The target is formylmethanofuran dehydrogenase from an unclassified Candidatus Bathyarchaeota.

Target sequence: MIVHGDVGNEAGCYMRGGTIKIHGDAGEFAGIHMQGGEILIMGNSHGRPGASMVKGKIAICGHVSSVLPTFTIEDLREKVKICGERIEGQFYLFEGDHAEGGSGRLYISRDRNPQLRSYERYL

Starting nanobody, numbered sequentially along the chain: EVQLVESGGGLVQPGGSLTLSCAASGFSISGADVAWYRQAPGKKRELVAFIYDGGSTKYMDSVKGRFTISRDNAKNSVYLQMNSLRAEDTAVYYCAAEDLRRGHASWGQGTLVTVSS

A model of the two together, with the target as the first chain:
Amino acid sequence: MIVHGDVGNEAGCYMRGGTIKIHGDAGEFAGIHMQGGEILIMGNSHGRPGASMVKGKIAICGHVSSVLPTFTIEDLREKVKICGERIEGQFYLFEGDHAEGGSGRLYISRDRNPQLRSYERYL
Amino acid sequence: EVQLVESGGGLVQPGGSLTLSCAASGFSISGADVAWYRQAPGKKRELVAFIYDGGSTKYMDSVKGRFTISRDNAKNSVYLQMNSLRAEDTAVYYCAAEDLRRGHASWGQGTLVTVSS
Repeated sequence: MIVHGDVGNEAGCYMRGGTIKIHGDAGEFAGIHMQGGEILIMGNSHGRPGASMVKGKIAICGHVSSVLPTFTIEDLREKVKICGERIEGQFYLFEGDHAEGGSGRLYISRDRNPQLRSYERYL
Repeated sequence: EVQLVESGGGLVQPGGSLTLSCAASGFSISGADVAWYRQAPGKKRELVAFIYDGGSTKYMDSVKGRFTISRDNAKNSVYLQMNSLRAEDTAVYYCAAEDLRRGHASWGQGTLVTVSS
């Protein structure tokens, strides 16, 4: 699935598989309750991406309004493979949602999110 | 400007109790979800307990019935009551709270809990 513009809140809610590529921005709760699949947001995202996710992959290439405390930083990557694409650039890798025992992967652009640099001390 | 400070860690015998505190300054935890994590030497950080803004709680299985998370929004603080402590609870304990104004979780520096005879 490809969205050429923006989407609202809860993009990919309860997603179990497949891919969603969003060329624009996303609202709050992208990937909420996600159980699998891949969501690529080329633009910015509002807060709390991946809330209640169990599995799957989300990549945000722009600015994110918040990251939940139930996600932990796991790595800093030099690229992301998502939705059949290779996206170059530094991305923080977060794992969560730990409140659900989840092992979902949340990638967030490092350069677009200077407010997240405090997480680097935990790598 | 923004800080979370954990306190209450120390050396305790098996079967003992400790209360950990997490005090926030520079932002409000009112309306925020808050988590306690721990990290034992050589191990991955793991979520121990979580409290939603509305007061609902979740615990990892190995601490259920022994640990209690609570919040006091008026004191801008969260607590972890740890009872019936075991050697495997030895870890650095961290709190993490939503910072609704900055858009990311704030994390403390941690407080060491050692359970040893």

None of these binders was made or assayed; every structure and outcome is a prediction.

Binder Arg101, in CDR3, has no lasting contact with the target. Does Arg101 to Val favour binding or disfavour it?

Result: Neither, by prediction. Valine makes no lasting contact either, and the starting nanobody remains the baseline, the design each mutant is built on and compared with.

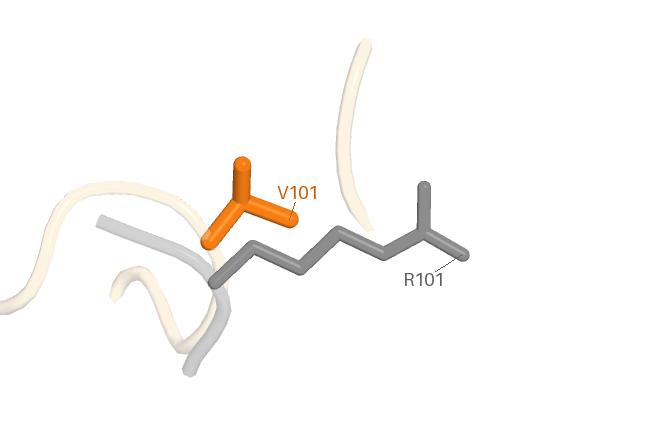
Arg101 to Val, with the old side chain gray and the new one orange; target residues, blue in close-ups, are too distant to appear here. These views use one predicted model apiece and draw its polar contacts as dashes; only those that persist from model to model count as bonds in the text.

Binder Phe50 rests against target Thr70 and Ala99, Gly31 grazes target Arg48, and Ala96 and Ala97 graze target Pro69. What's the likely effect of combining Gly31 to Tyr, Phe50 to Lys, Ala96 to Met and Ala97 to Leu?

Result: Likely a loss in binding, with no reliable placement on the target. Enlarging three small residues may crowd the interface, but no single substitution can be blamed.

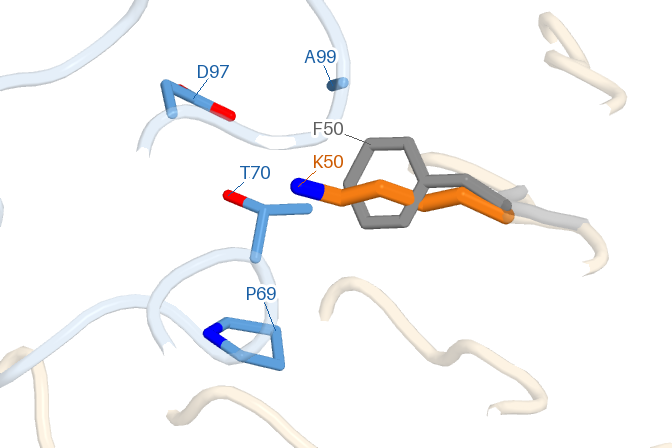
Phe50 to Lys, overlaid on the baseline pose near target Thr70 and Ala99.

In CDR3, His104 lies against target Gln115 and Leu116. If the His104 to Tyr mutant were made, would it lose grip?

Result: No, its predicted grip stays about the same. Tyrosine keeps both contacts and adds target Tyr119, without evident benefit.

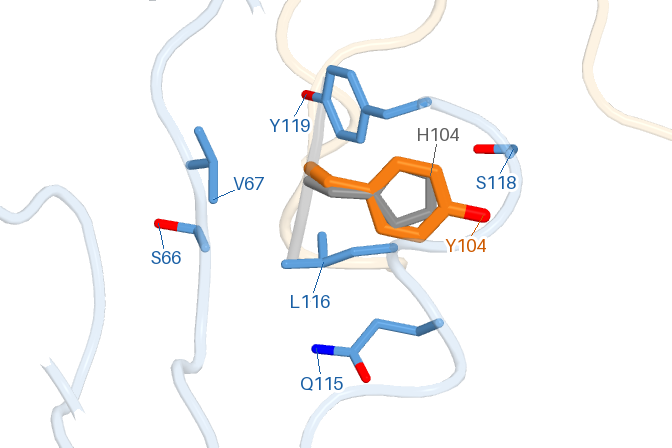
His104 to Tyr, beside target Gln115, Leu116 and Tyr119.

Binder Ala96, Glu98 and Ala105 border target Pro69. Glu98 also forms a salt bridge with target Arg48, while backbone hydrogen bonds link Gly103 to target Ser66 and Val67, and Ala105 to target Tyr119. Do Ala96 to Trp, Glu98 to Tyr, Gly103 to Leu and Ala105 to Tyr together cost us anything?

Result: Yes, predicted binding falls, and no convincing complex emerges. CDR3 may lack room for so much bulk.

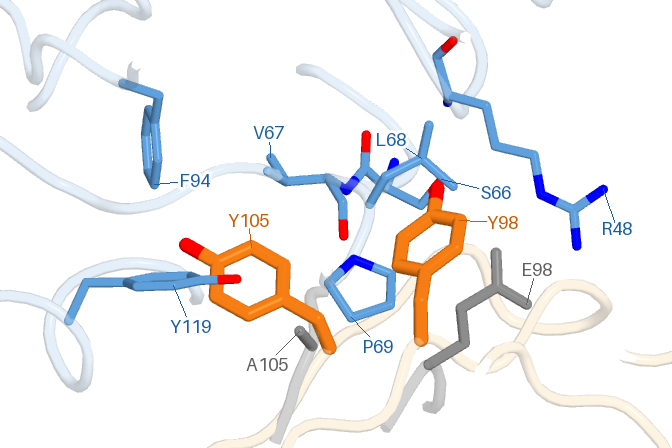
Ala105 to Tyr and Glu98 to Tyr, overlaid on the baseline pose near target Arg48, Pro69 and Tyr119.

Does His104 to Ser, at the binder position touching target Gln115 and Leu116, favour binding or disfavour it?

Result: Neither, the prediction suggests. Serine only brushes those residues and target Val67 and Tyr119, so a ring here seems dispensable.

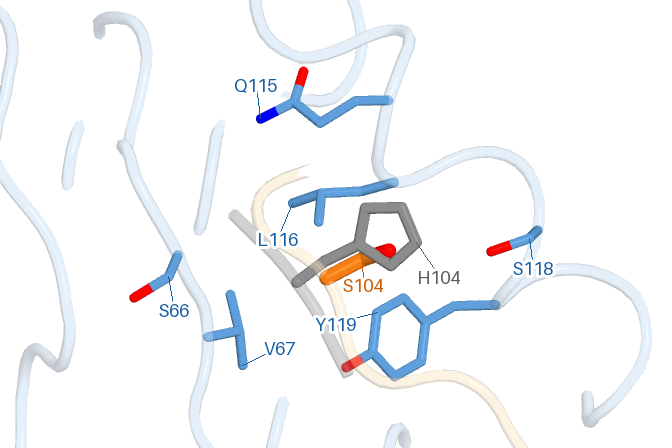
His104 to Ser, near target Val67, Gln115, Leu116 and Tyr119.

Leu100 in CDR3 just reaches target Arg48. What's the likely effect of Leu100 to Val?

Result: Likely no real change. The shorter valine loses that contact, while binder Tyr37 gains packing with target His98 and the Trp107 backbone hydrogen-bonds to target Tyr122. The baseline stands.

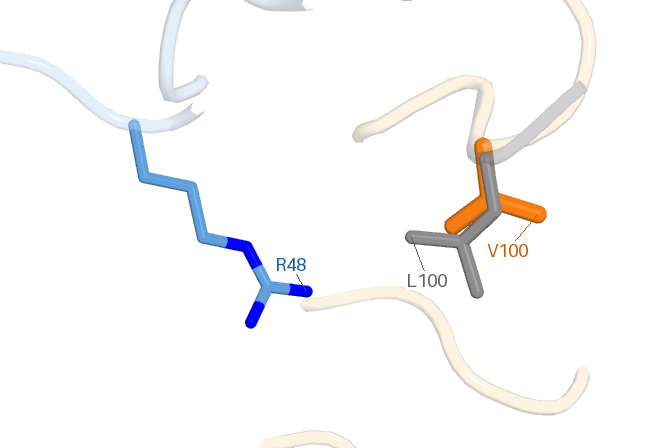
Leu100 to Val, with target Arg48.

Asp33 in CDR1 lightly touches target Pro69. Would an Asp33 to Thr mutant lose grip?

Result: No, its modelled grip holds. Threonine sits more snugly on Pro69, the binder's Gly31 backbone bonds to target Arg48, and Glu98 meets target Leu68, yet these contacts bring no clear gain.

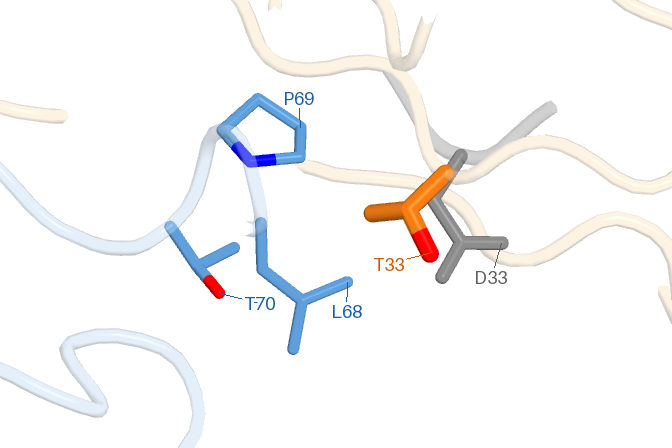
Asp33 to Thr, beside target Leu68, Pro69 and Thr70.

Binder Gly31 skims target Arg48, Glu98 pairs with that arginine, Phe50 covers target Thr70 and Ala99, and Gly103 bonds to the target backbone. Do Gly31 to Leu, Phe50 to Tyr, Glu98 to Met and Gly103 to Ala together cost us binding?

Result: Yes, binding is predicted to weaken, and the pose is uncertain. CDR3 may need glycine's flexibility, though this mutant cannot isolate that.

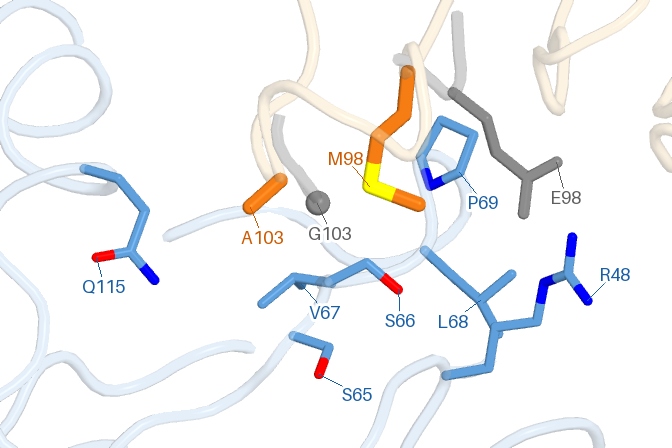
Gly103 to Ala and Glu98 to Met, near target Arg48, Ser66 and Val67.

Binder Asp33, Ala96 and Ala105 adjoin target Pro69, with Phe50 on neighbouring Thr70. Does combining Asp33 to Glu, Phe50 to Glu, Ala96 to Leu and Ala105 to Ile favour binding or disfavour it?

Result: The prediction disfavours it and gives no dependable pose. Charge at position 50 or crowding around the proline could be responsible.

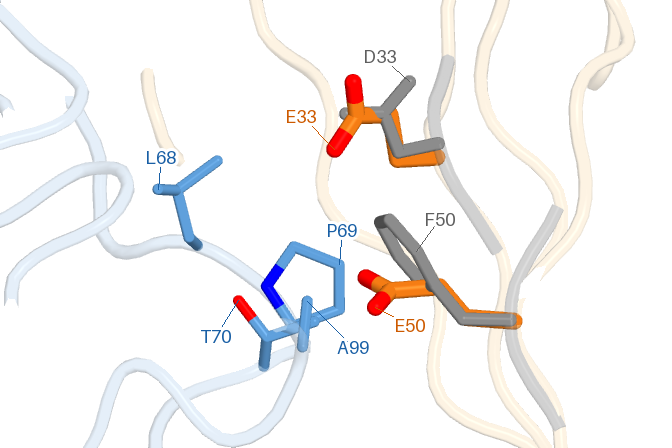
Phe50 to Glu and Asp33 to Glu, overlaid on the baseline pose near target Pro69, Thr70 and Ala99.

Binder Glu98 pairs with target Arg48 while lying against Pro69. What's the likely effect of Glu98 to Leu?

Result: Likely a large gain in binding, and this becomes the baseline. Leucine nestles against target Ser66 and Pro69. Binder Asp33 takes over the Arg48 salt bridge and presses on target Leu68 and Pro69, although binder Arg45 leaves target Tyr122. A nonpolar side chain probably suits this spot because burying it costs less than burying a charge.

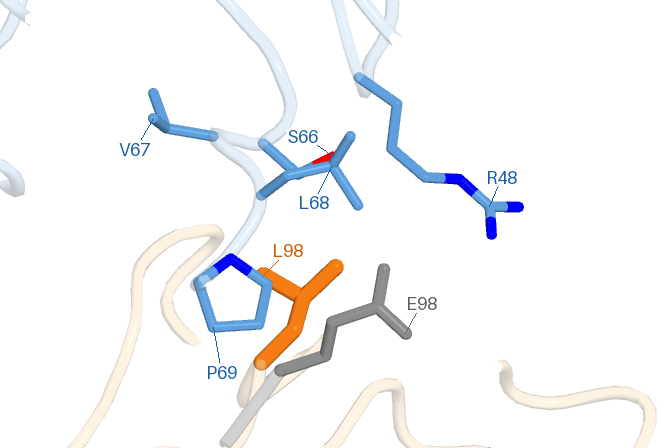
Glu98 to Leu, with target Arg48, Ser66 and Pro69.

Binder Arg101 still has no steady partner. If Arg101 to Val were made on this baseline, would it lose grip?

Result: No, its expected grip is much the same. Valine again stays clear of the target.

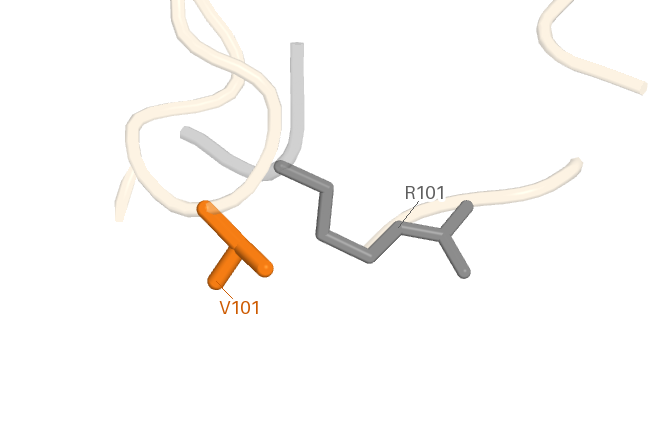
Arg101 to Val, with no target residue near enough to show.

Binder Asp33 and Lys58 form salt bridges with target Arg48 and Glu100, respectively. His104 hydrogen-bonds to target Gln115 and Ser118, and Ala105 contacts target Pro69 and Tyr119. Do Asp33 to Lys, Lys58 to Tyr, His104 to Tyr and Ala105 to Tyr together cost us anything?

Result: Yes, predicted binding drops sharply, leaving no trustworthy pose. Removing both salt bridges and putting a positive charge near Arg48 are plausible contributors.

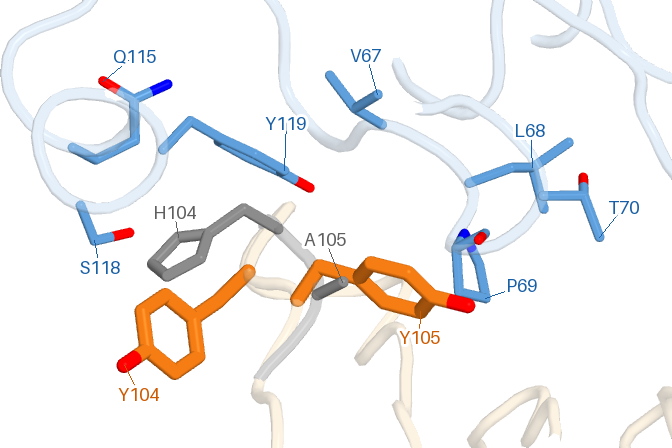
Ala105 to Tyr and His104 to Tyr, overlaid on the baseline pose near target Pro69, Gln115 and Tyr119.

Binder Asp33 touches target Leu68 and Pro69 besides pairing with Arg48. Does Asp33 to Leu alone favour binding or disfavour it?

Result: It strongly disfavours predicted binding, and the nanobody cannot be placed reliably. This baseline may depend on the salt bridge unless something else compensates.

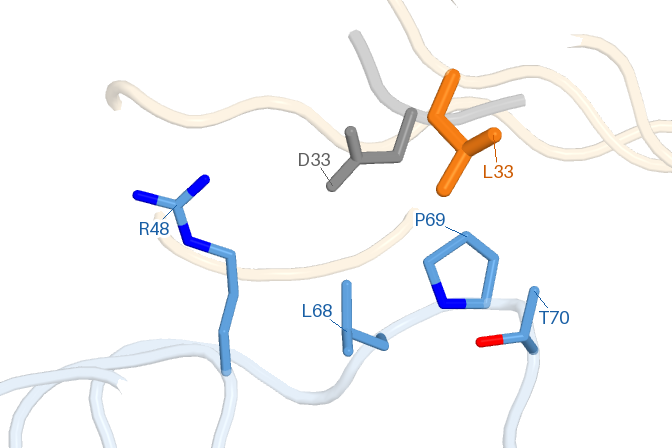
Asp33 to Leu, with target Arg48, Leu68 and Pro69.

In CDR2, Tyr52 grazes target Ser52 and Ser56 has no steady contact. Binder Asp33 pairs with target Arg48, while Ala105 touches target Pro69 and bonds through its backbone to Tyr119. What's the likely effect of combining Asp33 to Leu, Tyr52 to Glu, Ser56 to Asp and Ala105 to Asn?

Result: Likely a gain in binding, and all four enter the baseline. Asn105 hydrogen-bonds to the target's Val67 backbone and to Tyr119, which it also rests against. Leu33 meets target Pro69 and Leu100 meets target Arg48, while Glu52 and Asp56 make no steady contact. Binder Asp53 loses a salt bridge to Arg48, and Gly103 and His104 lose hydrogen bonds to target Val67 and Gln115, respectively.

A substitution that hurts alone is thus accommodated in company. Asn105 is the most visible source of compensation, but its effect is not isolated.

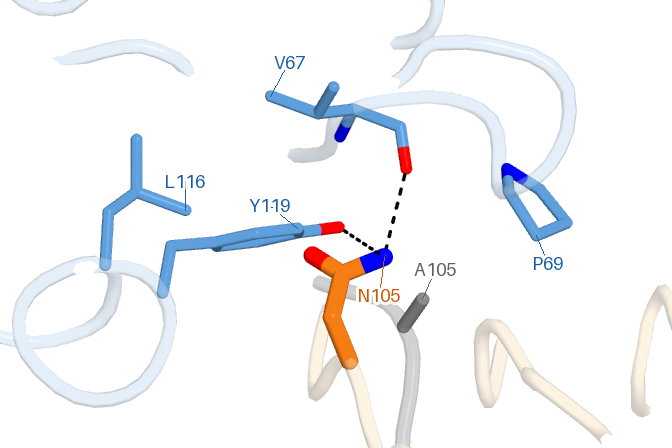
Ala105 to Asn, among target Val67, Pro69, Leu116 and Tyr119.

Phe50 in CDR2 now leans on target Thr70. Would a Phe50 to Val mutant lose grip?

Result: No, its computed grip is about equal, and Phe50 stays. Valine keeps the Thr70 contact, while binder Lys58 and Met60 pick up target Ala99. A smaller hydrophobic side chain seems sufficient.

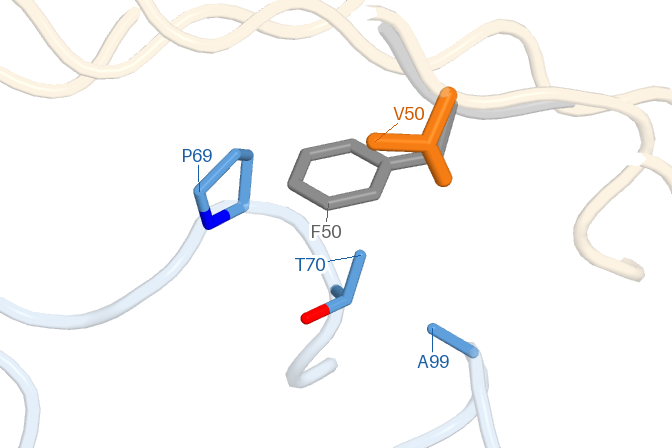
Phe50 to Val, near target Pro69, Thr70 and Ala99.

Does Phe50 to Asn, at that same contact with target Thr70, cost us anything?

Result: Yes, much of the predicted binding is lost, although asparagine still reaches Thr70. Since valine is tolerated, polarity is a likelier cause than size: the amide may give up water without gaining hydrogen bonds.

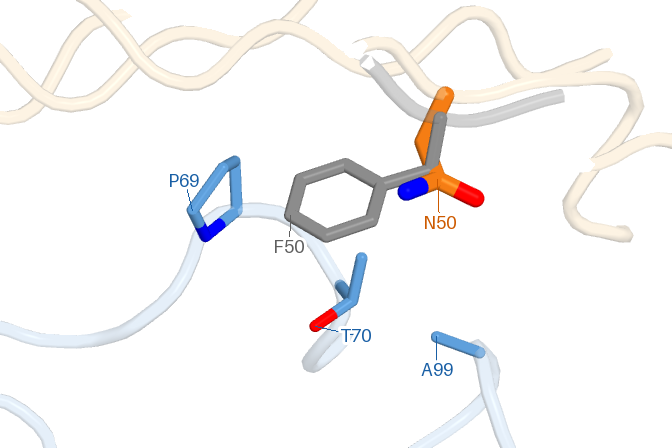
Phe50 to Asn, near target Pro69, Thr70 and Ala99.

Binder Leu98 sits against target Ser66 and Pro69. Does Leu98 to Gln favour binding or disfavour it?

Result: The prediction heavily disfavours it, with no well-defined complex. Glutamine is uncharged but polar, which suggests that leucine's nonpolar surface matters beyond simply removing glutamate's charge.

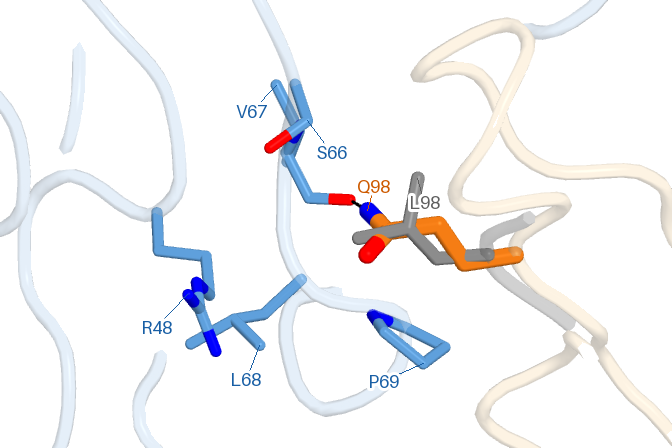
Leu98 to Gln, with target Arg48, Ser66 and Pro69.

Arg102 in CDR3 has no persistent target contact. What's the likely effect of Arg102 to Thr?

Result: Likely a gain in binding, and Thr102 joins the baseline. It has no persistent contact either, so the contacts do not explain the gain.

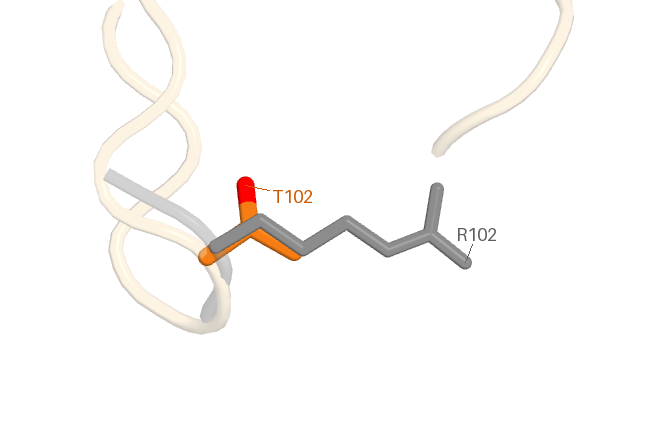
Arg102 to Thr, with no target residue near enough to show.

Binder Asn105 hydrogen-bonds to the target's Val67 backbone and Tyr119. If the Asn105 to Gln mutant were made, would it lose grip?

Result: Yes, its grip is predicted to loosen. Glutamine keeps both bonds and adds packing against Val67, so the contacts offer no explanation; the longer side chain may fit only with strain.

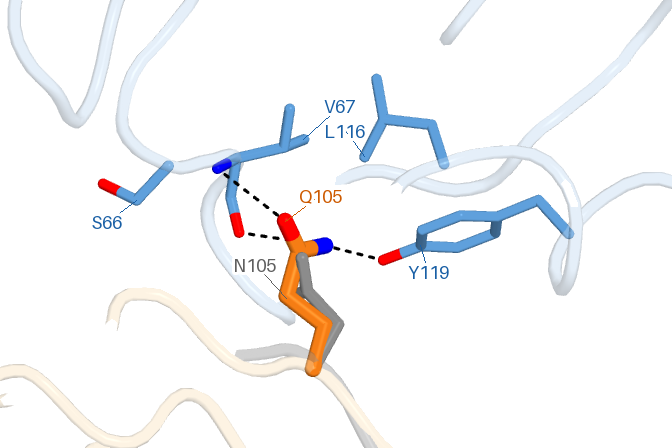
Asn105 to Gln, beside target Val67 and Tyr119.

The best design carries Asp33 to Leu, Tyr52 to Glu, Ser56 to Asp, Glu98 to Leu, Arg102 to Thr and Ala105 to Asn. It is predicted to bind far better than the starting nanobody, with a confidently modelled interface.

Final sequence: EVQLVESGGGLVQPGGSLTLSCAASGFSISGALVAWYRQAPGKKRELVAFIEDGGDTKYMDSVKGRFTISRDNAKNSVYLQMNSLRAEDTAVYYCAALDLRTGHNSWGQGTLVTVSS

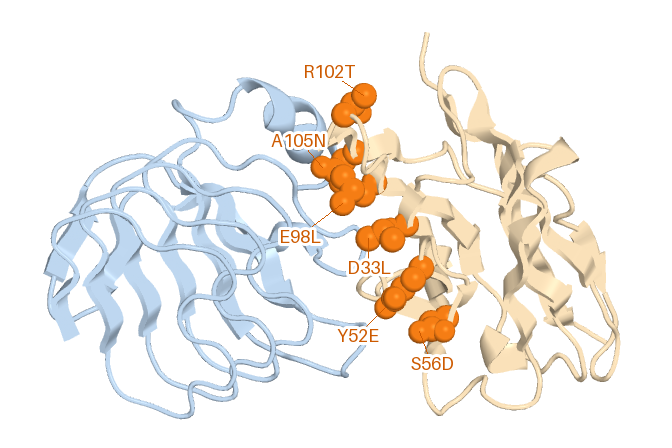
The final complex, with the target pale blue, the binder pale orange and the substituted side chains as orange spheres.

Against this target, the predictions favour nonpolar cover for the loop from Ser66 to Thr70, with leucine at binder position 98 and phenylalanine or valine at 50. Leu33 adds to that cover, but is supported only alongside its companion substitutions. At binder position 105, they prefer the short amide of asparagine to glutamine for linking target Val67 and Tyr119.

Around this centre, the modelled interface retains binder Tyr37 on target Pro69 and Thr72, Leu47 on target His98 and Ala99, and Trp107 on target Tyr119 and Tyr122. Binder Lys44 and Lys58 pair with target Glu74 and Glu100, respectively. None of these five is varied alone, so their importance is inferred from contacts. Binder positions 100, 101 and 104 tolerate the single substitutions tried.

The predictions argue against polar side chains at 50 or 98, removing an Arg48 salt bridge without compensation, and adding several bulky residues at once around target Pro69.